The target was the FeS cluster biogenesis domain-containing protein from Paenibacillus.

Target sequence: MRIEVRDAAERAIINRLGGSGFTLKLVYDSEGCGCAVSGVPQIWVIDPIEPSADNPAAALSPVLILYEKRQEVFFEEQMRLDYDTEKKAFQLKSDQQIYNAGITLLDKRSAAGERR

Starting binder sequence: SPISELMKEQLRVILEAMMKEYKYLKRKGMSKKERERIVEEKARKLLKKVLKKNPGKRAEEVVEEFLELVKRYMKEGESDKEARKKLEKILNQ

Backbone model:
Amino acid sequence: MRIEVRDAAERAIINRLGGSGFTLKLVYDSEGCGCAVSGVPQIWVIDPIEPSADNPAAALSPVLILYEKRQEVFFEEQMRLDYDTEKKAFQLKSDQQIYNAGITLLDKRSAAGERR
Amino acid sequence: SPISELMKEQLRVILEAMMKEYKYLKRKGMSKKERERIVEEKARKLLKKVLKKNPGKRAEEVVEEFLELVKRYMKEGESDKEARKKLEKILNQ
């Protein structure tokens, strides 16, 4: 499974998060943070982590995007991550469908300090 | 064994997704008949992908049992816990 990160999405990621200190993760959120939108993917911002067999990379460049191997069934083999500057939202799509046109990055890093 | 651990994990995440979709559609006020139709159709599409990556007679049997589990969950109003238990029984055969 591969995700092409379009130039507008790269710029938006860098503008929000900087150039380092994070890993992105594509998640099919059925139970996740309790956001409750069924059947749509989300993108989590997590602490830096290397790809693994259980969490392979969908993109290595320009940013690292991981996914869970067991969730691969929910996605196509080739997808694109883009950014809508008017809506200020990311778009995950393929040639066949739009998976989610209103993706906001959900910061799940431990240093994000939800307890502050 | 005839089915891989990866296939078992795929079926576990599919079950969670189908249960969440069904409850979501119910909260939105969709009729029982229509939400059953929608969830079954999604399940069939995902299971076709599972079989494409996991060919074999045993995988087909497990997928058929899985689909019947999802249909019964919706029809009989089973708890999520009951559905999860039934899946583990299917996967451990």

All structures described here, and every gain, loss or lack of change in binding, were computed rather than measured.

## Variant 1

The binder substitution p.Lys49Ile merited a look, as it greatly impaired predicted binding relative to the starting design, the initial reference. Lys49, in binder helix 2, had packed against target Val73 and hydrogen-bonded to its backbone. With isoleucine, no reliable binding arrangement emerged. Isoleucine is hydrophobic but has no side-chain hydrogen-bond donor, suggesting that packing alone was insufficient here.

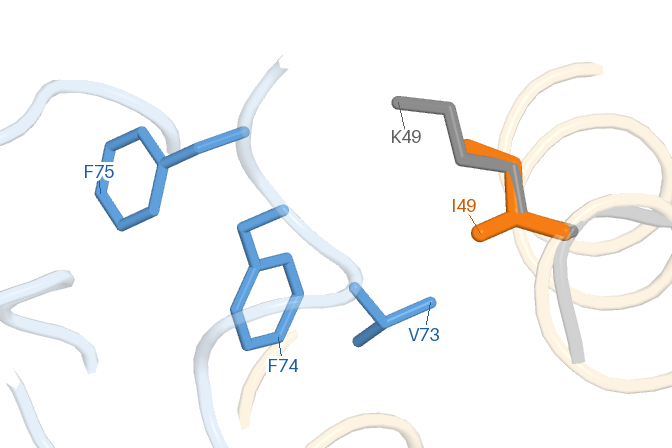
p.Lys49Ile overlaid on the reference pose near target Val73, Phe74 and Phe75, with the old side chain gray, the new one orange and target residues blue. Here and below, any dashes link polar atoms that lie close in one sampled model; only those that persist from model to model count as bonds in the text.

## Variant 2

For p.Val13Leu, predicted binding was weaker than that of the reference. Val13, in binder helix 1, had rested against Arg70 and Phe74 in a target helix. Leucine kept both contacts and also reached target Gln71. The extra reach brought no benefit, perhaps because valine already filled the available space.

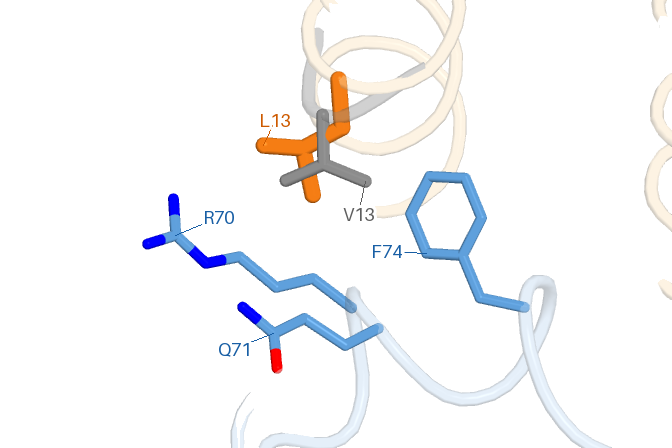
p.Val13Leu beside target Arg70, Gln71 and Phe74.

## Variant 3

When p.Gln10Ala was modelled, it came out far behind the reference. Gln10, in helix 1, had packed against target Arg70, whereas the alanine variant could not be placed on the target with confidence. A lone methyl group was probably too small to maintain that packing.

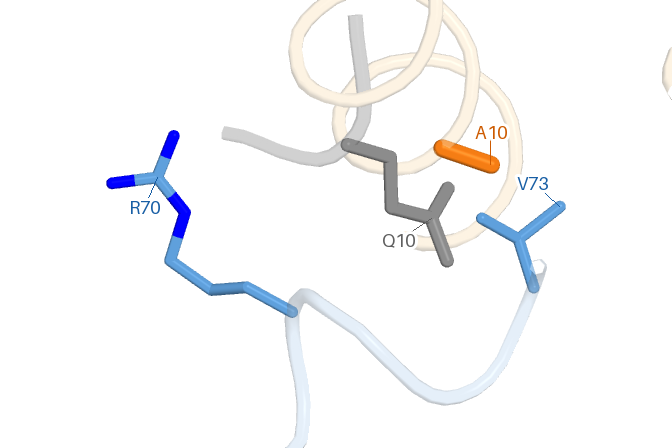
p.Gln10Ala near target Arg70 and Val73.

## Variant 4

Also of interest was p.Gln10Trp, which left predicted binding about the same. Tryptophan retained glutamine's contact with target Arg70, added packing on Val73 and hydrogen-bonded to the Lys69 backbone. Elsewhere, binder Lys53 lost its salt bridge to target Glu72. The gains and the loss may have cancelled, and the reference was kept.

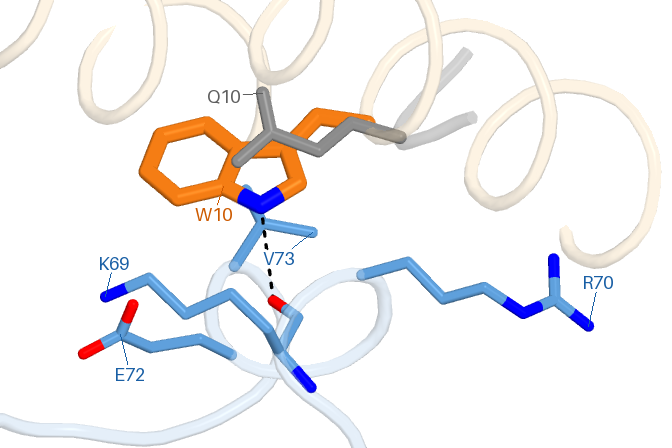
p.Gln10Trp among target Lys69, Arg70, Glu72 and Val73.

## Variant 5

The p.Lys49Pro variant had far weaker predicted binding than the reference. Proline only grazed target Val73, where lysine had supplied both packing and a hydrogen bond to the backbone. Like isoleucine, it cannot donate that bond, and it may also have distorted helix 2.

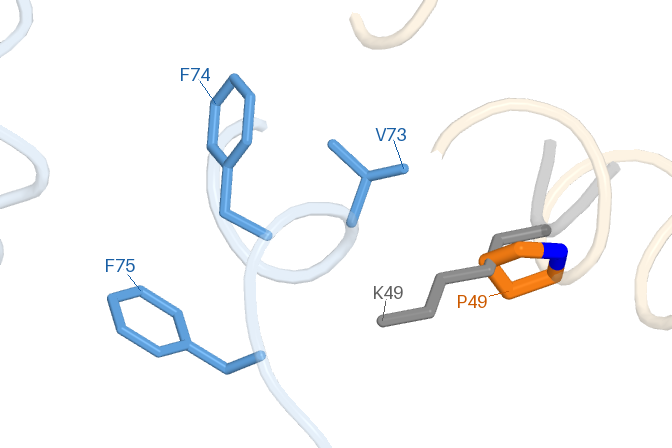
p.Lys49Pro near target Val73, Phe74 and Phe75.

## Variant 6

In the calculations, p.Glu9Asp finished ahead of the reference. Glu9, in helix 1, had both packed against target Arg70 and formed a salt bridge with it. Aspartate, one methylene shorter, kept the packing and the negative charge but not the bridge. The contacts did not explain the gain, although they suggested that this bridge was dispensable. The variant became the reference.

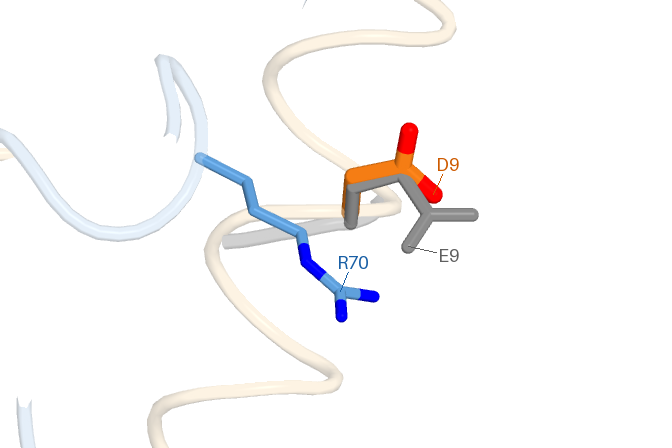
p.Glu9Asp beside target Arg70.

## Variant 7

The combination p.Asp9Met/p.Ile14Phe/p.Arg27Asn was notable for sharply reducing predicted binding. All three positions lay in helix 1. Asp9 had contacted target Arg70, Ile14 had packed on Val73 and Phe74, and Arg27 had hydrogen-bonded to the Ala36 backbone. The variant had no dependable docked structure. Loss of charge at position 9, crowding at 14 or shortening at 27 could each have contributed, and their effects were not separable.

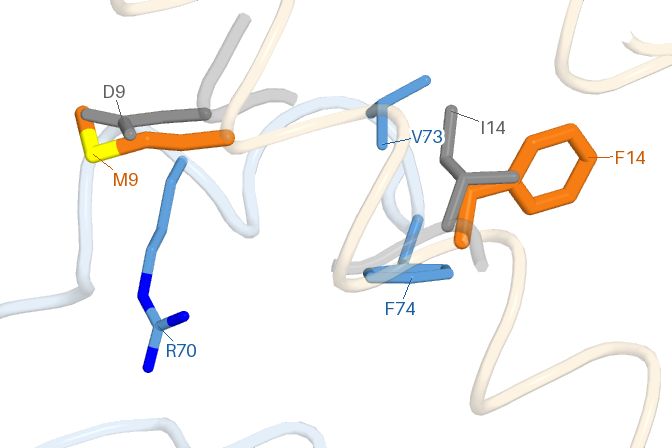
The p.Asp9Met and p.Ile14Phe substitutions near target Arg70, Val73 and Phe74.

## Variant 8

With p.Leu6Ile, predicted binding was much weaker than that of the reference. Leu6, early in helix 1, had packed against target Lys69. Isoleucine made only marginal contact there, and binder Gln10 also lost its packing on target Arg70. Since the two side chains are isomers, shape probably mattered: branching nearer the backbone may have loosened this end of the interface.

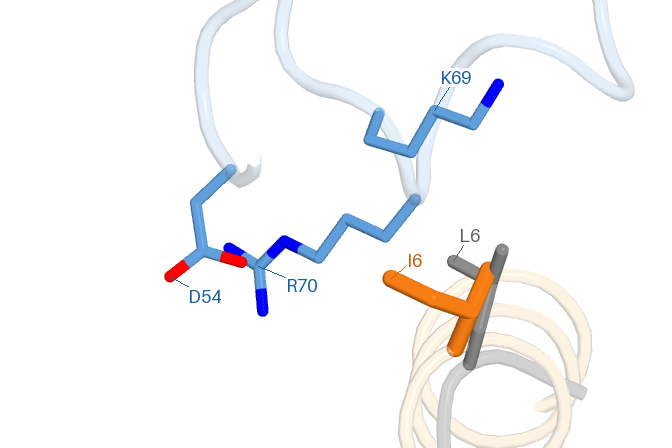
p.Leu6Ile near target Asp54, Lys69 and Arg70.

## Variant 9

On testing in the model, p.Val13Phe fell far behind the reference. Valine had fitted against target Arg70 and Phe74, but with phenylalanine the binder's position became uncertain. Together with the milder penalty for leucine, this suggested a confined site that became less accommodating as the side chain grew.

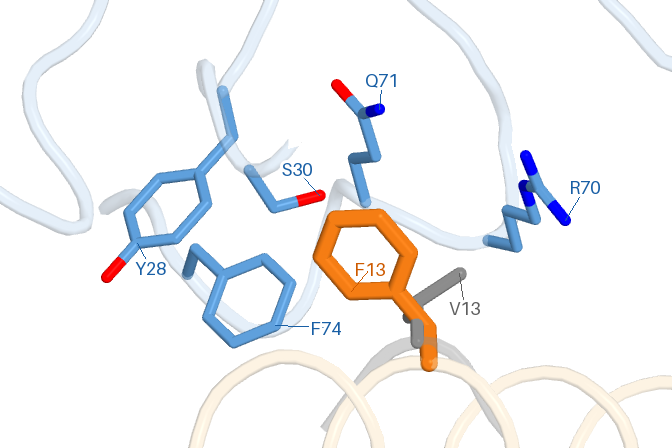
p.Val13Phe with target Tyr28, Ser30, Arg70, Gln71 and Phe74.

## Variant 10

The p.Val13Leu substitution drew a second look, now alongside Asp9, and again impaired predicted binding. As before, leucine added target Gln71 to valine's contacts with Arg70 and Phe74. The preference for the smaller side chain thus held with either acidic residue at binder position 9.

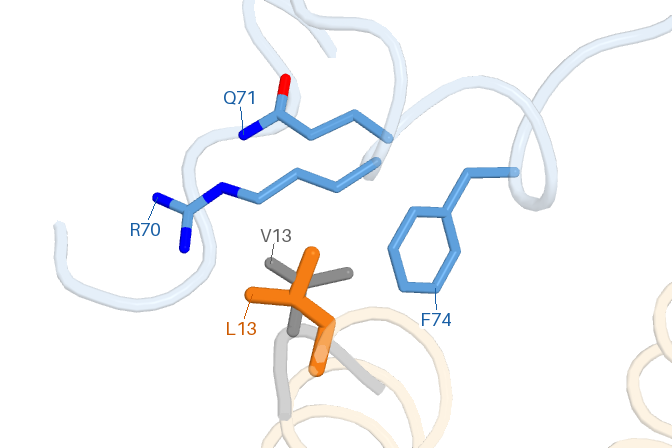
p.Val13Leu in the Asp9 background, beside target Arg70, Gln71 and Phe74.

## Variant 11

Assessed next was p.Leu6Met/p.Lys20Asp/p.Lys49Ser, whose predicted binding was far weaker than that of the reference. Leu6 had packed on target Lys69, and Lys20, in helix 1, had touched Asp29 and hydrogen-bonded to its backbone. Lys49 had packed on Val73 and bonded to the backbones of Val73 and Phe75. No convincing complex was obtained. Aspartate may have been repelled by target Asp29, and serine was probably too short to replace lysine, but no single cause was isolated.

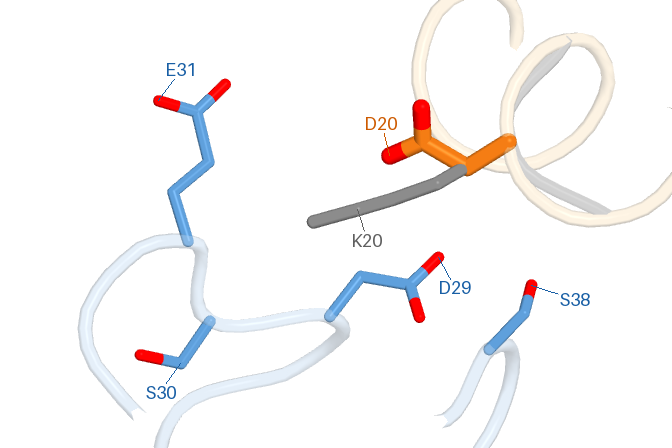
p.Lys20Asp overlaid on the reference pose near target Asp29, Ser30, Glu31 and Ser38.

## Variant 12

When evaluated, p.Arg27Lys came out about level with the reference in predicted binding. Arg27 had hydrogen-bonded to the backbone of target Ala36, while lysine kept the positive charge but made no persistent target contact. That bond therefore appeared to contribute little. The reference retained arginine.

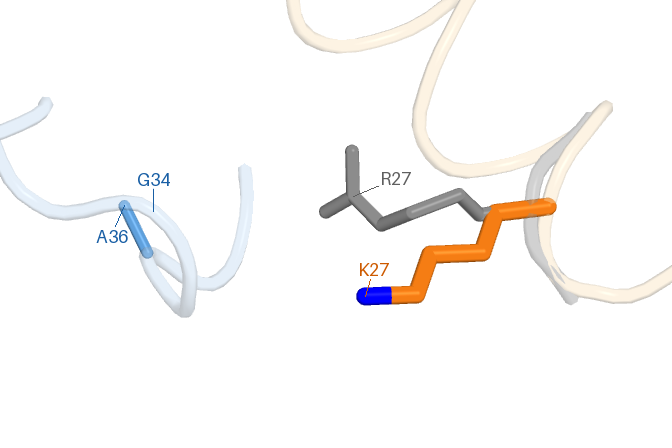
p.Arg27Lys near target Gly34 and Ala36.

## Variant 13

The p.Ala17Leu substitution deserved attention because it greatly weakened predicted binding. Ala17, in helix 1, had packed against target Phe74. Leucine kept that contact and extended to Tyr28 in a target loop. Although leucine generally pairs well with aromatic rings, its bulk here probably prevented the helix from seating as closely.

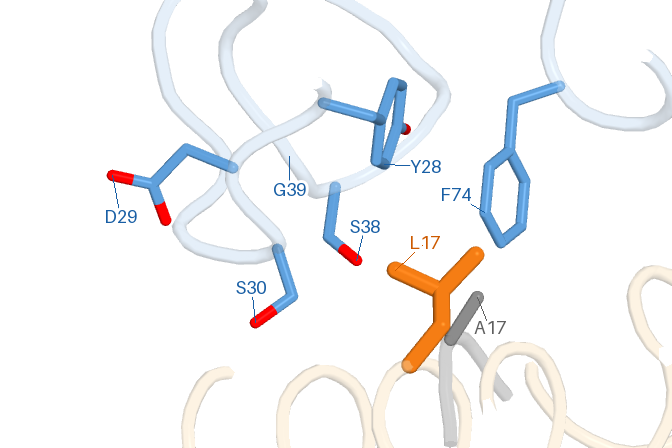
p.Ala17Leu among target Tyr28, Asp29, Ser30, Ser38, Gly39 and Phe74.

## Variant 14

For p.Lys20Gly, predicted binding was stronger than that of the reference. Lysine's packing and hydrogen bond with target Asp29 gave way to a hydrogen bond from the glycine backbone to target Ser38. Removing the side chain may have let helix 1 approach this loop more closely, outweighing glycine's usual cost to helix stability. This variant became the reference, carrying Asp9 and Gly20.

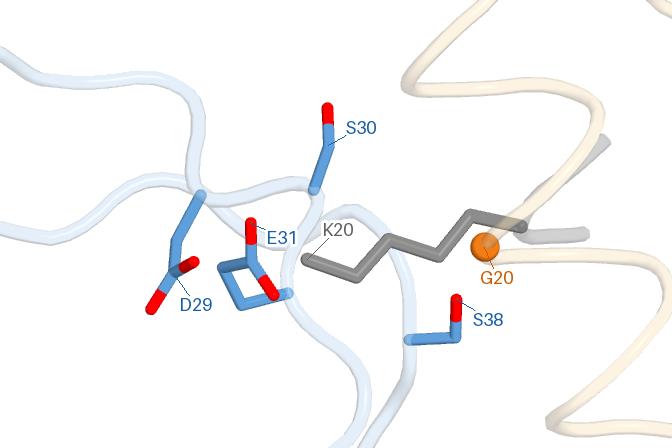
p.Lys20Gly near target Asp29, Ser30, Glu31 and Ser38.

## Variant 15

Once modelled, p.Leu6Ile/p.Ala17Arg/p.Leu46Gly trailed the reference by a wide margin. Leu6 had packed on target Lys69 and Arg70, Ala17 on Phe74, and Leu46, in helix 2, on Val73 and Phe74. The variant's placement was unreliable. Isoleucine at position 6 had already been unfavorable alone, arginine added bulk at 17, and glycine removed a hydrophobic side chain at 46. Their shares of the loss remained unknown.

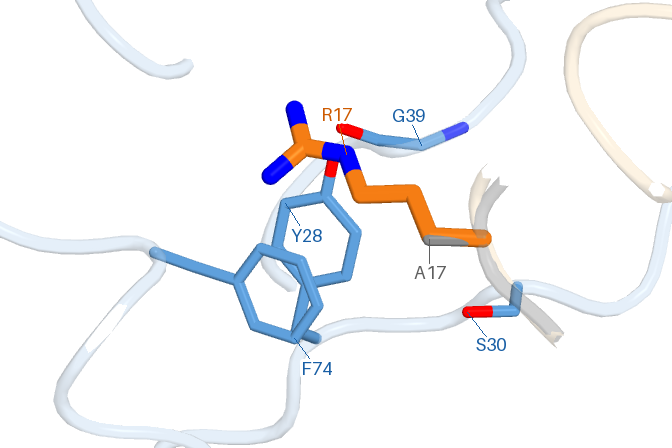
p.Ala17Arg overlaid on the reference pose near target Tyr28, Ser30, Gly39 and Phe74.

## Variant 16

The p.Lys42Arg substitution was worth examining, as it left predicted binding essentially unchanged. Lys42, in helix 2, had made no stable contact with the target. Arginine, with its longer reach and additional donors, hydrogen-bonded to target Tyr28. The bond may only have replaced interactions with water, and the substitution was not carried forward at this step.

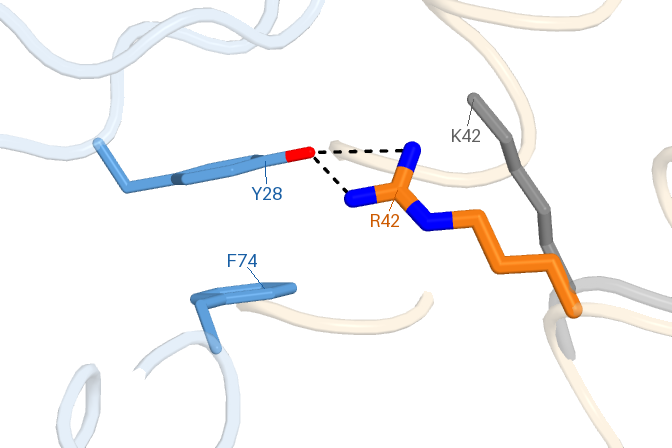
p.Lys42Arg near target Tyr28 and Phe74.

## Variant 17

The p.Gln10Val/p.Tyr24Met/p.Lys42Arg variant had stronger predicted binding than the reference. Valine kept glutamine's packing on target Arg70 and added Val73. In helix 1, Tyr24 had packed on target Ala36, Val37 and Ser38 and hydrogen-bonded to the Ala36 backbone, whereas methionine retained only the Ser38 contact. Arg42 again bonded to target Tyr28.

Compact hydrophobic packing at position 10 and a flexible side chain at 24 were plausible contributors. Arg42 had been neutral alone, but neither of the other substitutions was tested separately, so the gain belonged to the combination. All three entered the new reference.

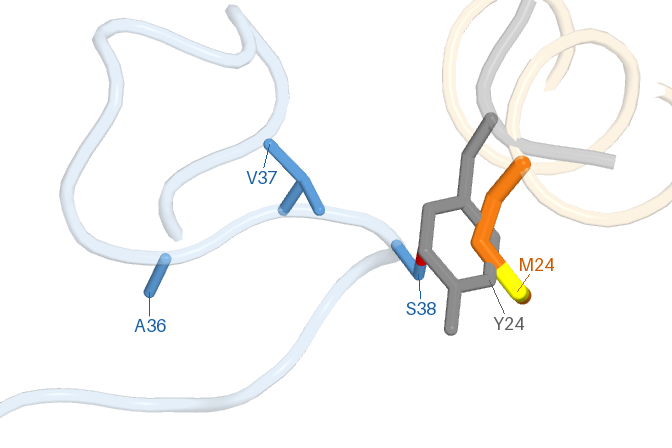
p.Tyr24Met beside target Ala36, Val37 and Ser38.

## Variant 18

In the computed comparison, p.Val10Gln/p.Ala17Phe/p.Met24Thr came out far behind the reference. Returning to glutamine preserved contact with target Arg70 but gave up Val73, and the short threonine scarcely reached Ser38, where methionine had packed. Phenylalanine touched target Tyr28, Ser30 and Gly39 as well as Phe74, alanine's original partner. Crowding at position 17 would agree with the leucine result, although the other two substitutions could also have contributed.

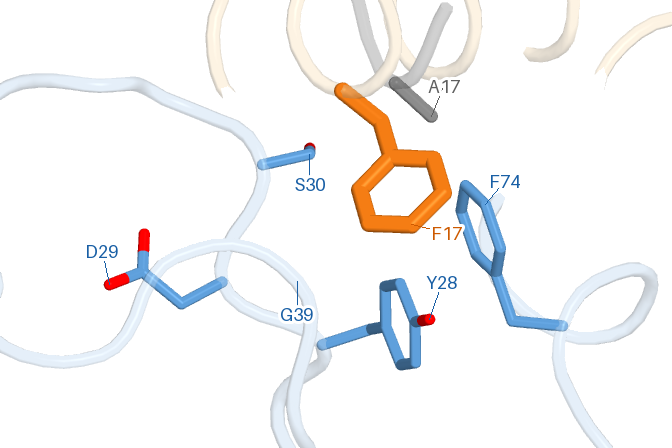
p.Ala17Phe among target Tyr28, Asp29, Ser30, Gly39 and Phe74.

## Overall design and target preferences

The best design was variant 17, which carried p.Glu9Asp/p.Gln10Val/p.Lys20Gly/p.Tyr24Met/p.Lys42Arg. Its predicted binding was far better than that of the starting design, and its interface was modelled with confidence.

Final binder sequence: SPISELMKDVLRVILEAMMGEYKMLKRKGMSKKERERIVEERARKLLKKVLKKNPGKRAEEVVEEFLELVKRYMKEGESDKEARKKLEKILNQ

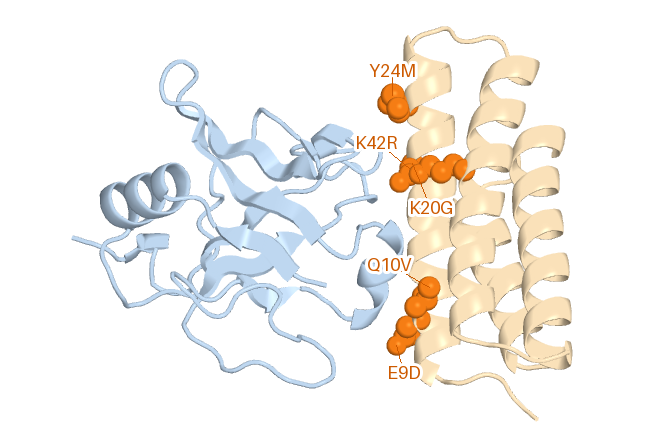
The whole final complex, with the target pale blue, the binder pale orange and the side chains that differ from the start as orange spheres.

The predictions favored close, mostly hydrophobic packing against the target helix bearing Lys69, Arg70, Val73 and Phe74. On the binder, this meant leucine at position 6, a compact valine at 13 and a small alanine at 17. Ile14 and Leu46 covered target Val73 and Phe74, although neither was varied alone. Position 10 appeared to need more than a methyl group, with valine present in the best combination and tryptophan tolerated.

Among polar positions, the predictions favored lysine at 49, whose long chain both packed on target Val73 and donated hydrogen bonds to the Val73 and Phe75 backbones. Aspartate was preferred to glutamate at 9. Binder Lys53 formed a salt bridge with target Glu72, while also lying near the like-charged Lys69. Facing the target loops, glycine was favored at 20, and the best combination placed Met24 against target Ser38 and Arg42 against target Tyr28.

The predictions argued against enlarging binder positions 13 or 17, placing isoleucine at 6, trimming 10 to alanine, or removing the long hydrogen-bond donor at 49. Added contacts were often neutral or harmful in the models, so side chains that fitted the available space were favored over those that simply touched more of the target.